# Shaping a minibinder against a carboxypeptidase regulatory-like domain

The target is a carboxypeptidase regulatory-like domain-containing protein from Planctomycetia.

Target sequence: MTLVGVRDKVGLGPILLVALLLGCSGDTGPQRYRVSGTVTHQGTPVPIGTIQFTPDASQGNSGPPAFSDIKDGKYDTDVTGKGFIGGPHIVAVDAFSGQNIDPDLLPSGKPLLLGYQKAFDLPKNQDVTLDLELTAK

Starting binder, 70 residues: DPDEYDEDQLEYFRKKYEDMFRRFRRKYRRYRRRRRRGRRKDKEFEEKIRIFLLIFMRFMERFLQLMRAR

A model of the two together, with the target as the first chain:
């Protein structure tokens, strides 16, 4: 047994244990924040849909997308999805009527509007409420 | 944890992708067989297929965005 071996184990062990205990504070992985709100199409709540927030690479942003289901004109990433990281994003919505359902091909019914997109700057350190009125293009 | 978040989202999209593709392939293959037997063109079904393909392509775009974010 050499002092080098003991020092390496003792020196690395306490630092590693402290780093493990402080791993949450030393792990700088991005925080997720909640986005929630309403989605309307021609003034009417969207019955069924999806909303996704993708970091806008054309504005220098990156990271995983956030997303939520839309039900009865409402969405909340804490209920049916994952939150956002912040900065410039592209919001994408696909909206369905819940009418003329085909369980295999159109389980949410006939589309109201597919491929709606809009750019938003999302805050980096807080939850946000974002209401959308979908416009036909 | 961003890696854990991405893996949960990837699995959700993978399962949904596989279900959508399986249902489409089964229905389309059956329709193509009927058409070969001389059955009439079903305009309503073909419209549903076109709409499904649009939705599927949009779903695939979101899935690929999640894959790139890794």
């Amino acid at each position: 047994m050499t002092l080098v071996g003991v020092r390496d184990k003792v020196g690395l062990g306490p630092i590693l244990l402290v780093a493990l205990l402080l791993g949450c504070s030393g792990d700088t992985g991005p925080q997720r924040y909640r986005v929630s709100g309403t989605v309307t199409h021609q003034g009417t709540p969207v019955p069924i849909g999806t909303i996704q927030f993708t970091p806008d690479a054309s504005q220098g942003n990156s990271g995983p997308p956030a997303f939520s289901d839309i039900k009865d004109g409402k969405y909340d990433t804490d209920v049916t999805g994952k939150g956002f990281i912040g900065g410039p994003h592209i919001v994408a919505v696909d909206a369905f009527s819940g009418q003329n359902i085909d369980p295999d091909l159109l389980p949410s019914g006939k589309p109201l509007l597919l491929g709606y997109q809009k750019a938003f700057d999302l805050p980096k350190n807080q939850d946000v409420t974002l209401d959308l009125e979908l416009t036909a293009k | 944890d961003p890696d854990e978040y991405d893996e949960d989202q990837l699995e959700y999209f993978r399962k949904k992708y596989e279900d959508m593709f399986r249902r489409f392939r089964r229905k389309y293959r059956r329709y193509r067989r009927r058409r070969r037997r001389g059955r009439r063109k079903d305009k309503e079904f073909e419209e549903k297929i076109r709409i499904f393909l649009l939705i599927f392509m949009r779903f695939m775009e979101r899935f690929l965005q999640l894959m790139r974010a890794r």

The binder lays two helices across a site made of strands and loops. The target's strands present polar Q52, T54 and Q117, acidic D94, and hydrophobic F67, F96 and L114. One target loop carries G63, P64 and P65, while another places acidic D102 and D104 beside L105 and L106.

All structures and binding effects described here are computed, not measured. Each round makes its replacements in the best design so far and is compared with it.

## Round 1: Y5E and K27R

With Y5E and K27R, the design comes out ahead in the prediction. In the binder's opening loop, Y5 rested against target K82, and glutamate turns that contact into a salt bridge. On the first helix, K27 paired with target D104, whereas arginine's broader charged group reaches both D102 and D104. Either replacement could account for the gain, and both are carried forward.

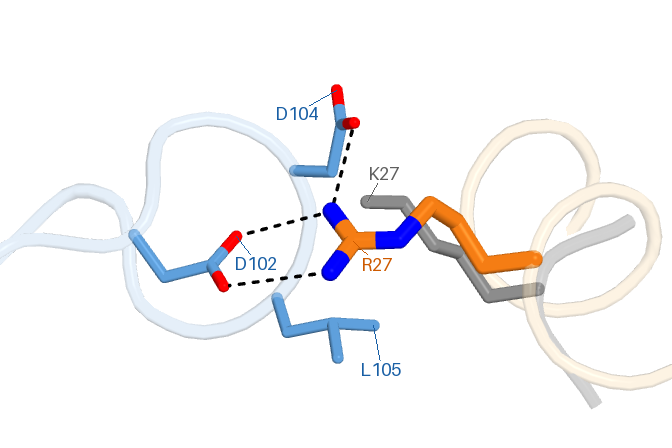
K27R beside target D102, D104 and L105, with the old side chain gray, the new one orange and target residues blue. Throughout, dashed lines are the polar contacts of just the one model drawn; the text goes by what most predictions agree on, which may be fewer bonds.

## Round 2: K48R

K48R comes out level in the prediction. On the second helix, arginine does what lysine did, pairing with target D102 and lying against L106. Either positive side chain seems adequate, and K48 stays.

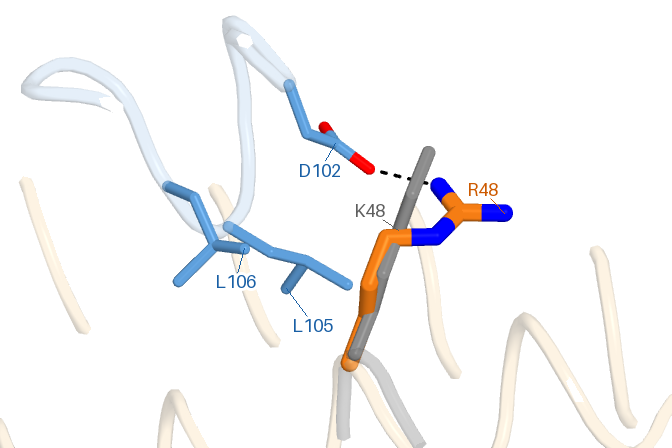
K48R with target D102, L105 and L106.

## Round 3: R26M and A69L

Together, R26M and A69L leave the prediction about even. Methionine gives up the first helix's salt bridge from R26 to target D104. Near the binder's end, leucine loses alanine's contact with target P64. Neither contact appears essential at this stage, but the pair is not kept.

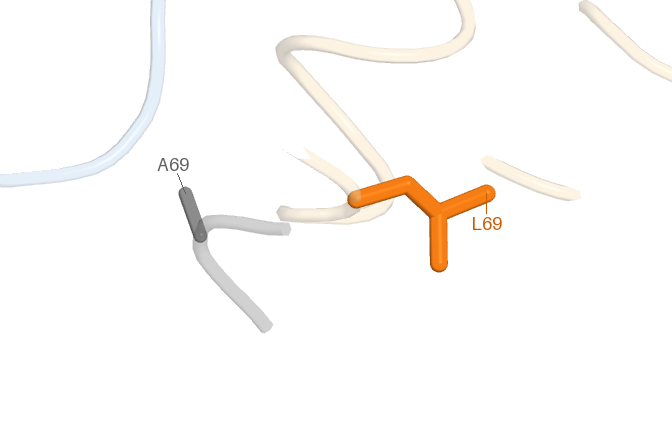
A69L, with the old binder laid onto the new pose and no target residue close enough to draw.

## Round 4: F24H

The single replacement F24H comes out far behind in the prediction. Both side chains at this first-helix position only graze target L105, so direct contacts do not explain the drop. Elsewhere, binder F13 leaves target F67 and binder R62 leaves target T50. A polar ring may disturb how the helices sit.

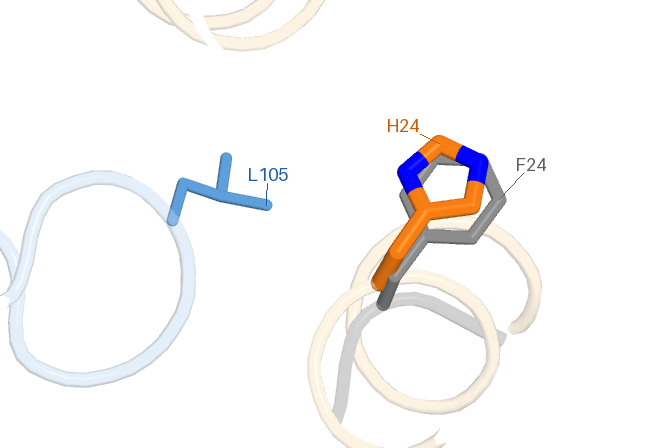
F24H near target L105.

## Round 5: E5K, Q9H and F24L

The combination of E5K, Q9H and F24L falls behind in the prediction. Lysine removes the salt bridge to target K82, as expected when like charges meet. H9 lies against target P65 and F67, where glutamine only brushed F67, and L24 remains marginal to target L105. Binder R27 also loses its pairing with target D104. The broken charge pairs are plausible causes, though no replacement is isolated.

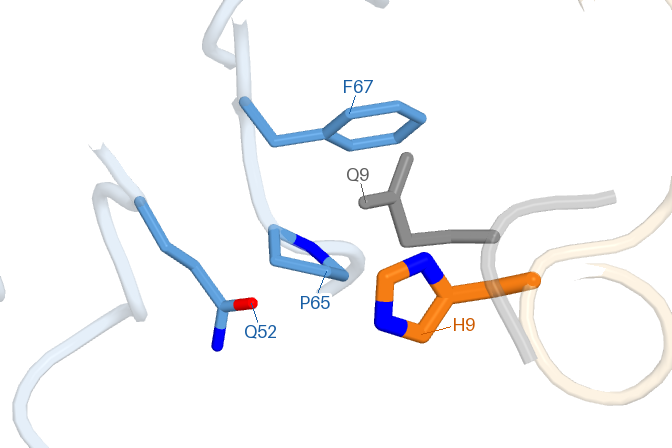
Q9H with target Q52, P65 and F67, the old binder laid onto the new pose.

## Round 6: D6S, Q65L and L66V

D6S, Q65L and L66V come out level in the prediction. Serine drops the opening loop's salt bridge to target R32. On the second helix, L65 still touches target T54 but cannot make glutamine's hydrogen bonds to Q52 and T54, and the shorter V66 scarcely reaches target P65. A new hydrogen bond from binder Y12 to target D69 may offset these losses. None is retained.

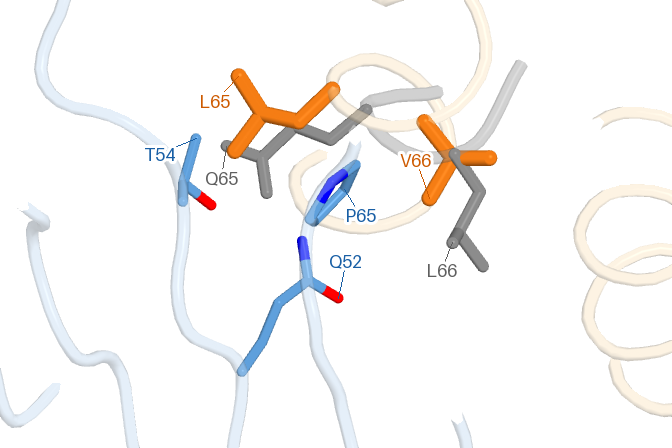
Q65L and L66V with target Q52, T54 and P65.

## Round 7: D6Q, R27Y and R62T

With D6Q, R27Y and R62T, the design lands far behind in the prediction. Q6 loses the salt bridge to target R32. Y27 rests on target L105 instead of pairing with D102 and D104. On the second helix, T62 hydrogen-bonds to target Q52 but no longer reaches T50. Since the R32 bridge was lost without evident cost in round 6, positions 27 and 62 are the likelier causes.

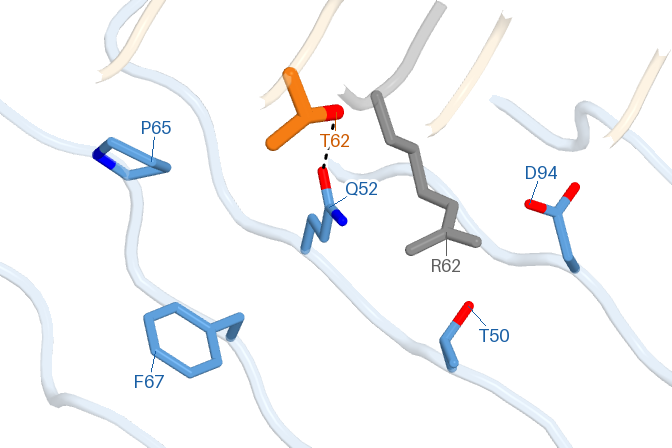
R62T with target T50, Q52, P65, F67 and D94.

## Round 8: F13Y and R27M

The pair F13Y and R27M comes out behind in the prediction. On the first helix, Y13 trades phenylalanine's contact with target F67 for a hydrogen bond to Q52. M27, like tyrosine before it, settles on target L105 and cannot pair with the aspartates. The repeated pattern suggests that position 27 needs its charge, although F13Y may contribute.

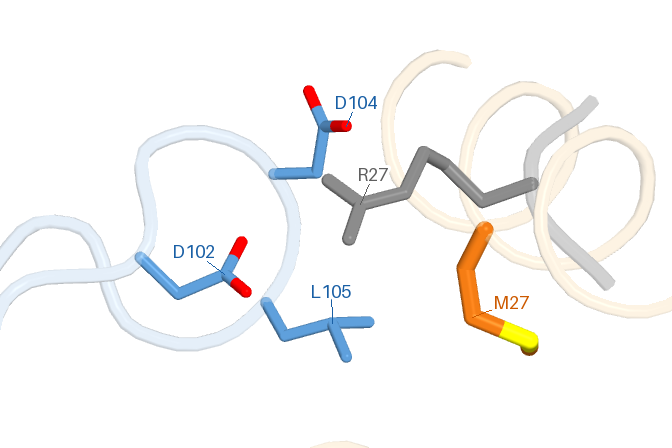
R27M with target D102, D104 and L105.

## Round 9: R62L

R62L makes little difference to the prediction. Arginine lay against target T50 and Q52, while leucine covers Q52, P65 and F67. Hydrophobic contact can apparently substitute for what arginine offers here. With no clear gain, R62 remains.

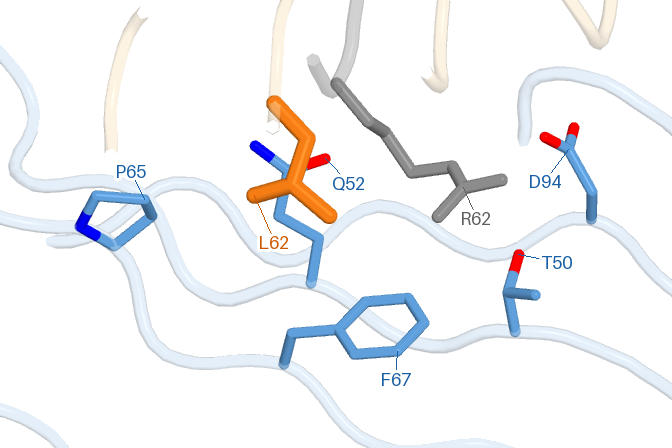
R62L with target T50, Q52, P65, F67 and D94.

## Round 10: F52H and R58H

Introducing F52H and R58H puts the design behind in the prediction. Both lie on the second helix. H52 keeps phenylalanine's contact with target L105 and adds a hydrogen bond to its backbone, but is a more polar partner for leucine. H58 touches target L114, giving up arginine's salt bridge to D94 and contact with G115. Binder Q65 also loses its hydrogen bonds. Either histidine could be responsible.

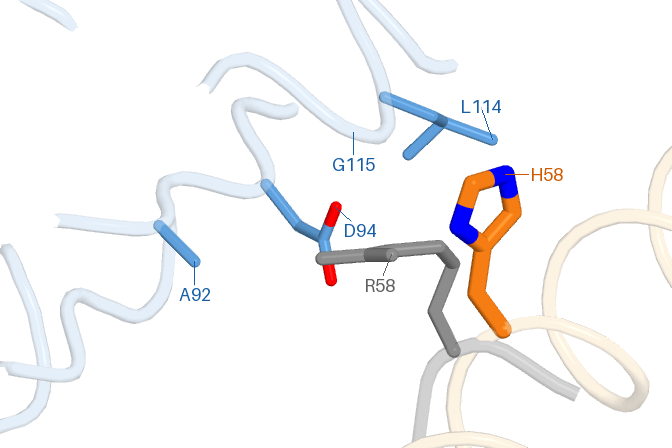
R58H with target A92, D94, L114 and G115.

## Round 11: F24A

On its own, F24A comes out ahead in the prediction and is carried forward. Alanine only skims target D104 and L105, much as phenylalanine skimmed L105. Neighbouring binder R23 exchanges a hydrogen bond to the backbone of target D104 for a salt bridge. Given the results with histidine and leucine, a small side chain may let the helix settle better, but the direct contacts offer little explanation.

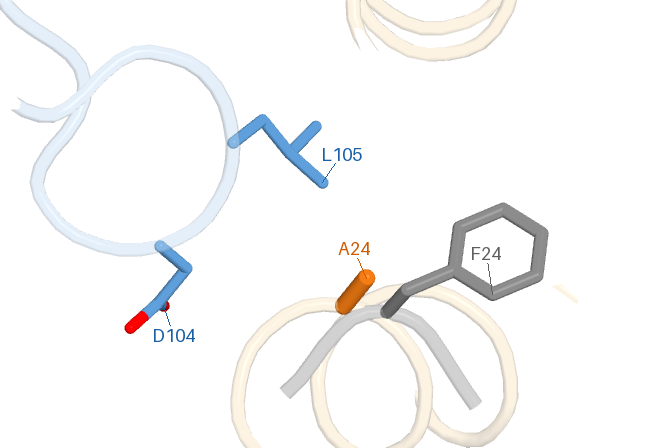
F24A near target D104 and L105.

## Round 12: I55F

I55F comes out behind in the prediction. In the middle of the second helix, isoleucine fits against target F96 and L114. Phenylalanine keeps F96 but leaves L114 and meets charged D94. The larger ring probably suits this hydrophobic patch less well, despite new contacts elsewhere.

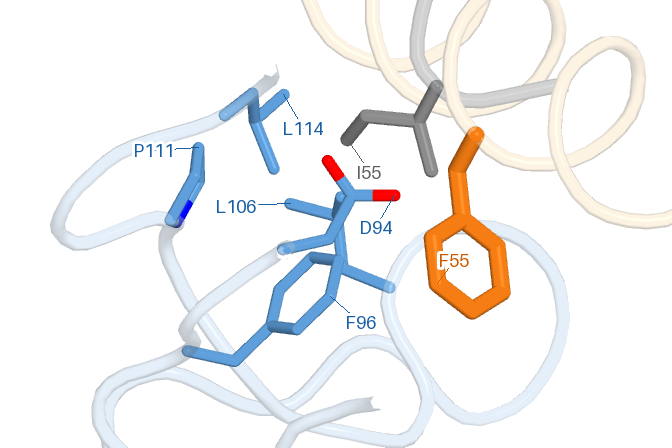
I55F with target D94, F96, L106, P111 and L114.

## Round 13: Y12N, R23L and R27A

Y12N, R23L and R27A together fall far behind in the prediction. On the first helix, N12 still touches target F67, though without tyrosine's ring. L23 contacts target D104 and P107 but loses the salt bridge, and A27 abandons both aspartates. Binder R26 and R30 pair with target D104 instead, evidently without making up the loss. Removing two charges facing the acidic loop is a likely cause.

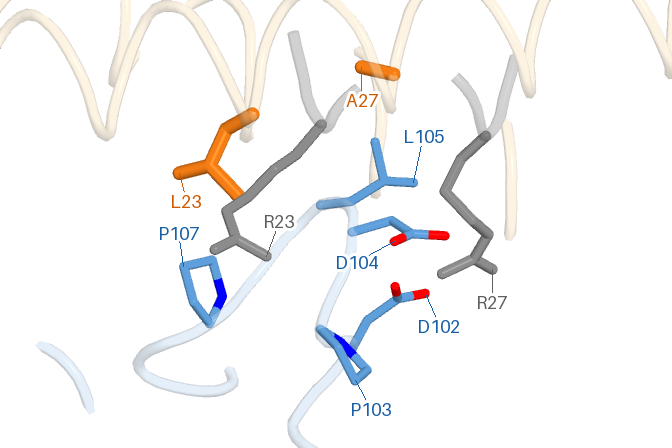
R23L and R27A with target D102, P103, D104, L105 and P107.

## Round 14: F13L, R58A and L66V

With F13L, R58A and L66V, the design comes out about even in the prediction. L13 leaves target F67, A58 loses the salt bridge to target D94, and V66 keeps leucine's contact with target P65. Meanwhile, binder R62 reaches target A92 and binder Q65 hydrogen-bonds to target Q117. Arginine at 58 thus seems dispensable, but the set is not adopted.

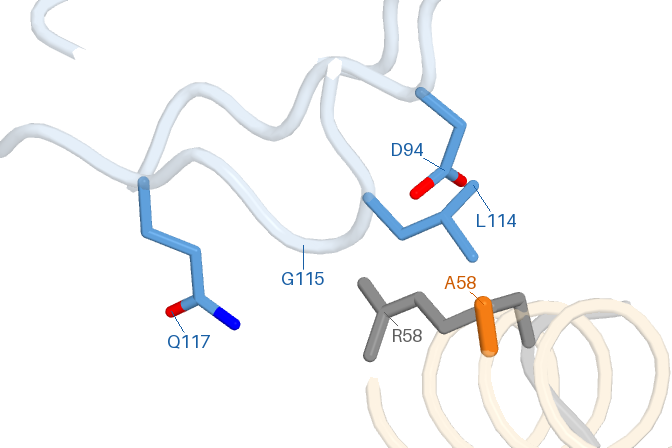
R58A with target D94, L114, G115 and Q117.

## Round 15: D1S, Q9Y and R58S

The set D1S, Q9Y and R58S comes out ahead in the prediction. Position 1 makes no lasting target contact before or after. Q9 hydrogen-bonded to the backbone of target P65 and touched F67 and K82. Tyrosine instead lies against P64 and P65 and hydrogen-bonds to the backbone of G63, a natural fit because aromatic rings stack well on prolines.

S58 replaces the salt bridge to target D94 with a hydrogen bond. As with A58, binder R62 reaches target A92 and binder Q65 bonds to target Q117. Binder A69 also meets target P55. The credit cannot be divided, and all three replacements are carried forward.

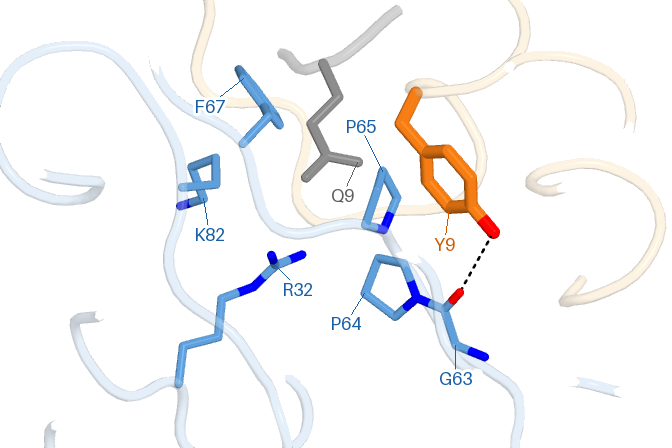
Q9Y with target R32, G63, P64, P65, F67 and K82.

## Round 16: R23F, I49M and Q65S

R23F, I49M and Q65S leave the design behind in the prediction. F23 still touches target D104 but offers it no complementary charge. On the second helix, M49 loosens isoleucine's contact with target L105, and the shorter S65 loses the hydrogen bond to target Q117. Binder A69 also leaves target P55 and G63. Any of these losses could matter.

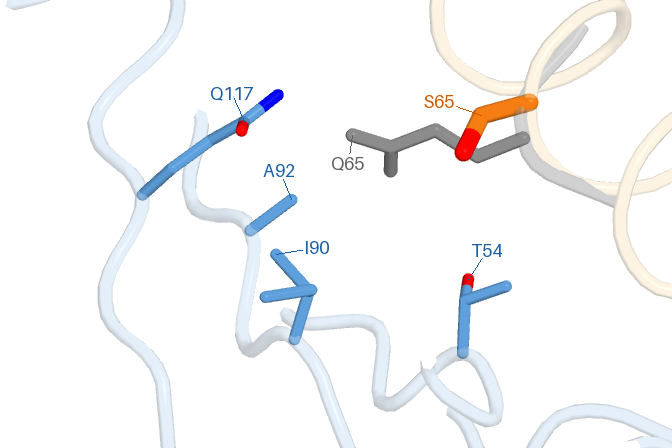
Q65S with target T54, I90, A92 and Q117.

## Round 17: A69L

Made alone, A69L comes out behind in the prediction. Alanine sat against target P55, with a backbone-to-backbone hydrogen bond to G63. Leucine loses that bond and only brushes target T54, P55 and A57. The replacement seemed tolerated in round 3, before these contacts formed, so its bulk probably now prevents a close approach.

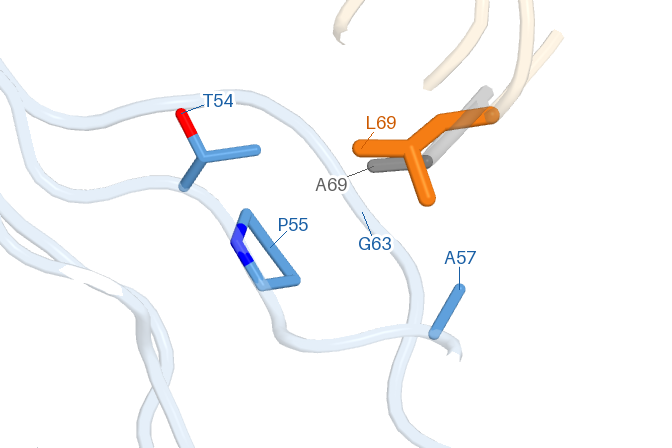
A69L with target T54, P55, A57 and G63.

## The resulting design

The best design overall comes from round 15 and carries D1S, Y5E, Q9Y, F24A, K27R and R58S. It comes out far ahead of the start in the prediction, with a confidently modelled interface.

Final sequence: SPDEEDEDYLEYFRKKYEDMFRRARRRYRRYRRRRRRGRRKDKEFEEKIRIFLLIFMSFMERFLQLMRAR

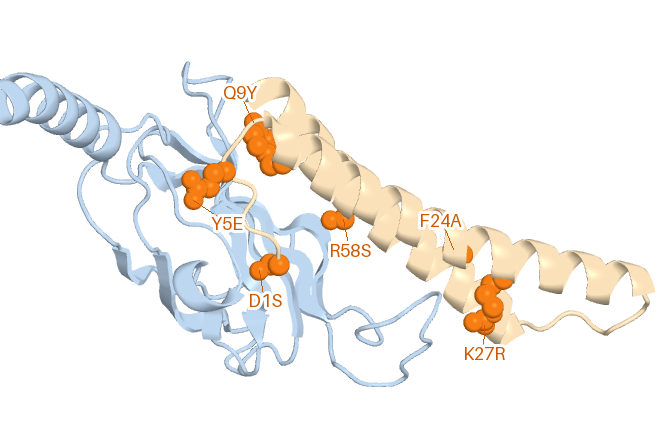
The final complex, with the target pale blue, the binder pale orange and side chains that differ from the start as orange spheres.

## What this target wants from a binder

The predictions favor positive charge facing target D102 and D104, supplied by R27, supported by R23, and joined by lysine or arginine at 48. Every design with an uncharged residue at 27 falls behind, though always alongside other replacements.

The modelled hydrophobic contacts rest on binder F45, I49 and F52 around target L105, binder I51 against target L106 and P111, and binder I55 against target F96 and L114. Binder F13 meets target F67.

Along the strands, the favored design uses binder S58 and R62 at target D94, although leucine is tolerated at 62 in an earlier design. Binder Q65 reaches target Q117, while binder Y9 and L66 lie against the target's proline-bearing loop.

Finally, the predictions favor alanine at binder positions 24 and 69. They argue against histidine at 24, phenylalanine at 55, and leucine at 69 once that end of the helix sits close to the target.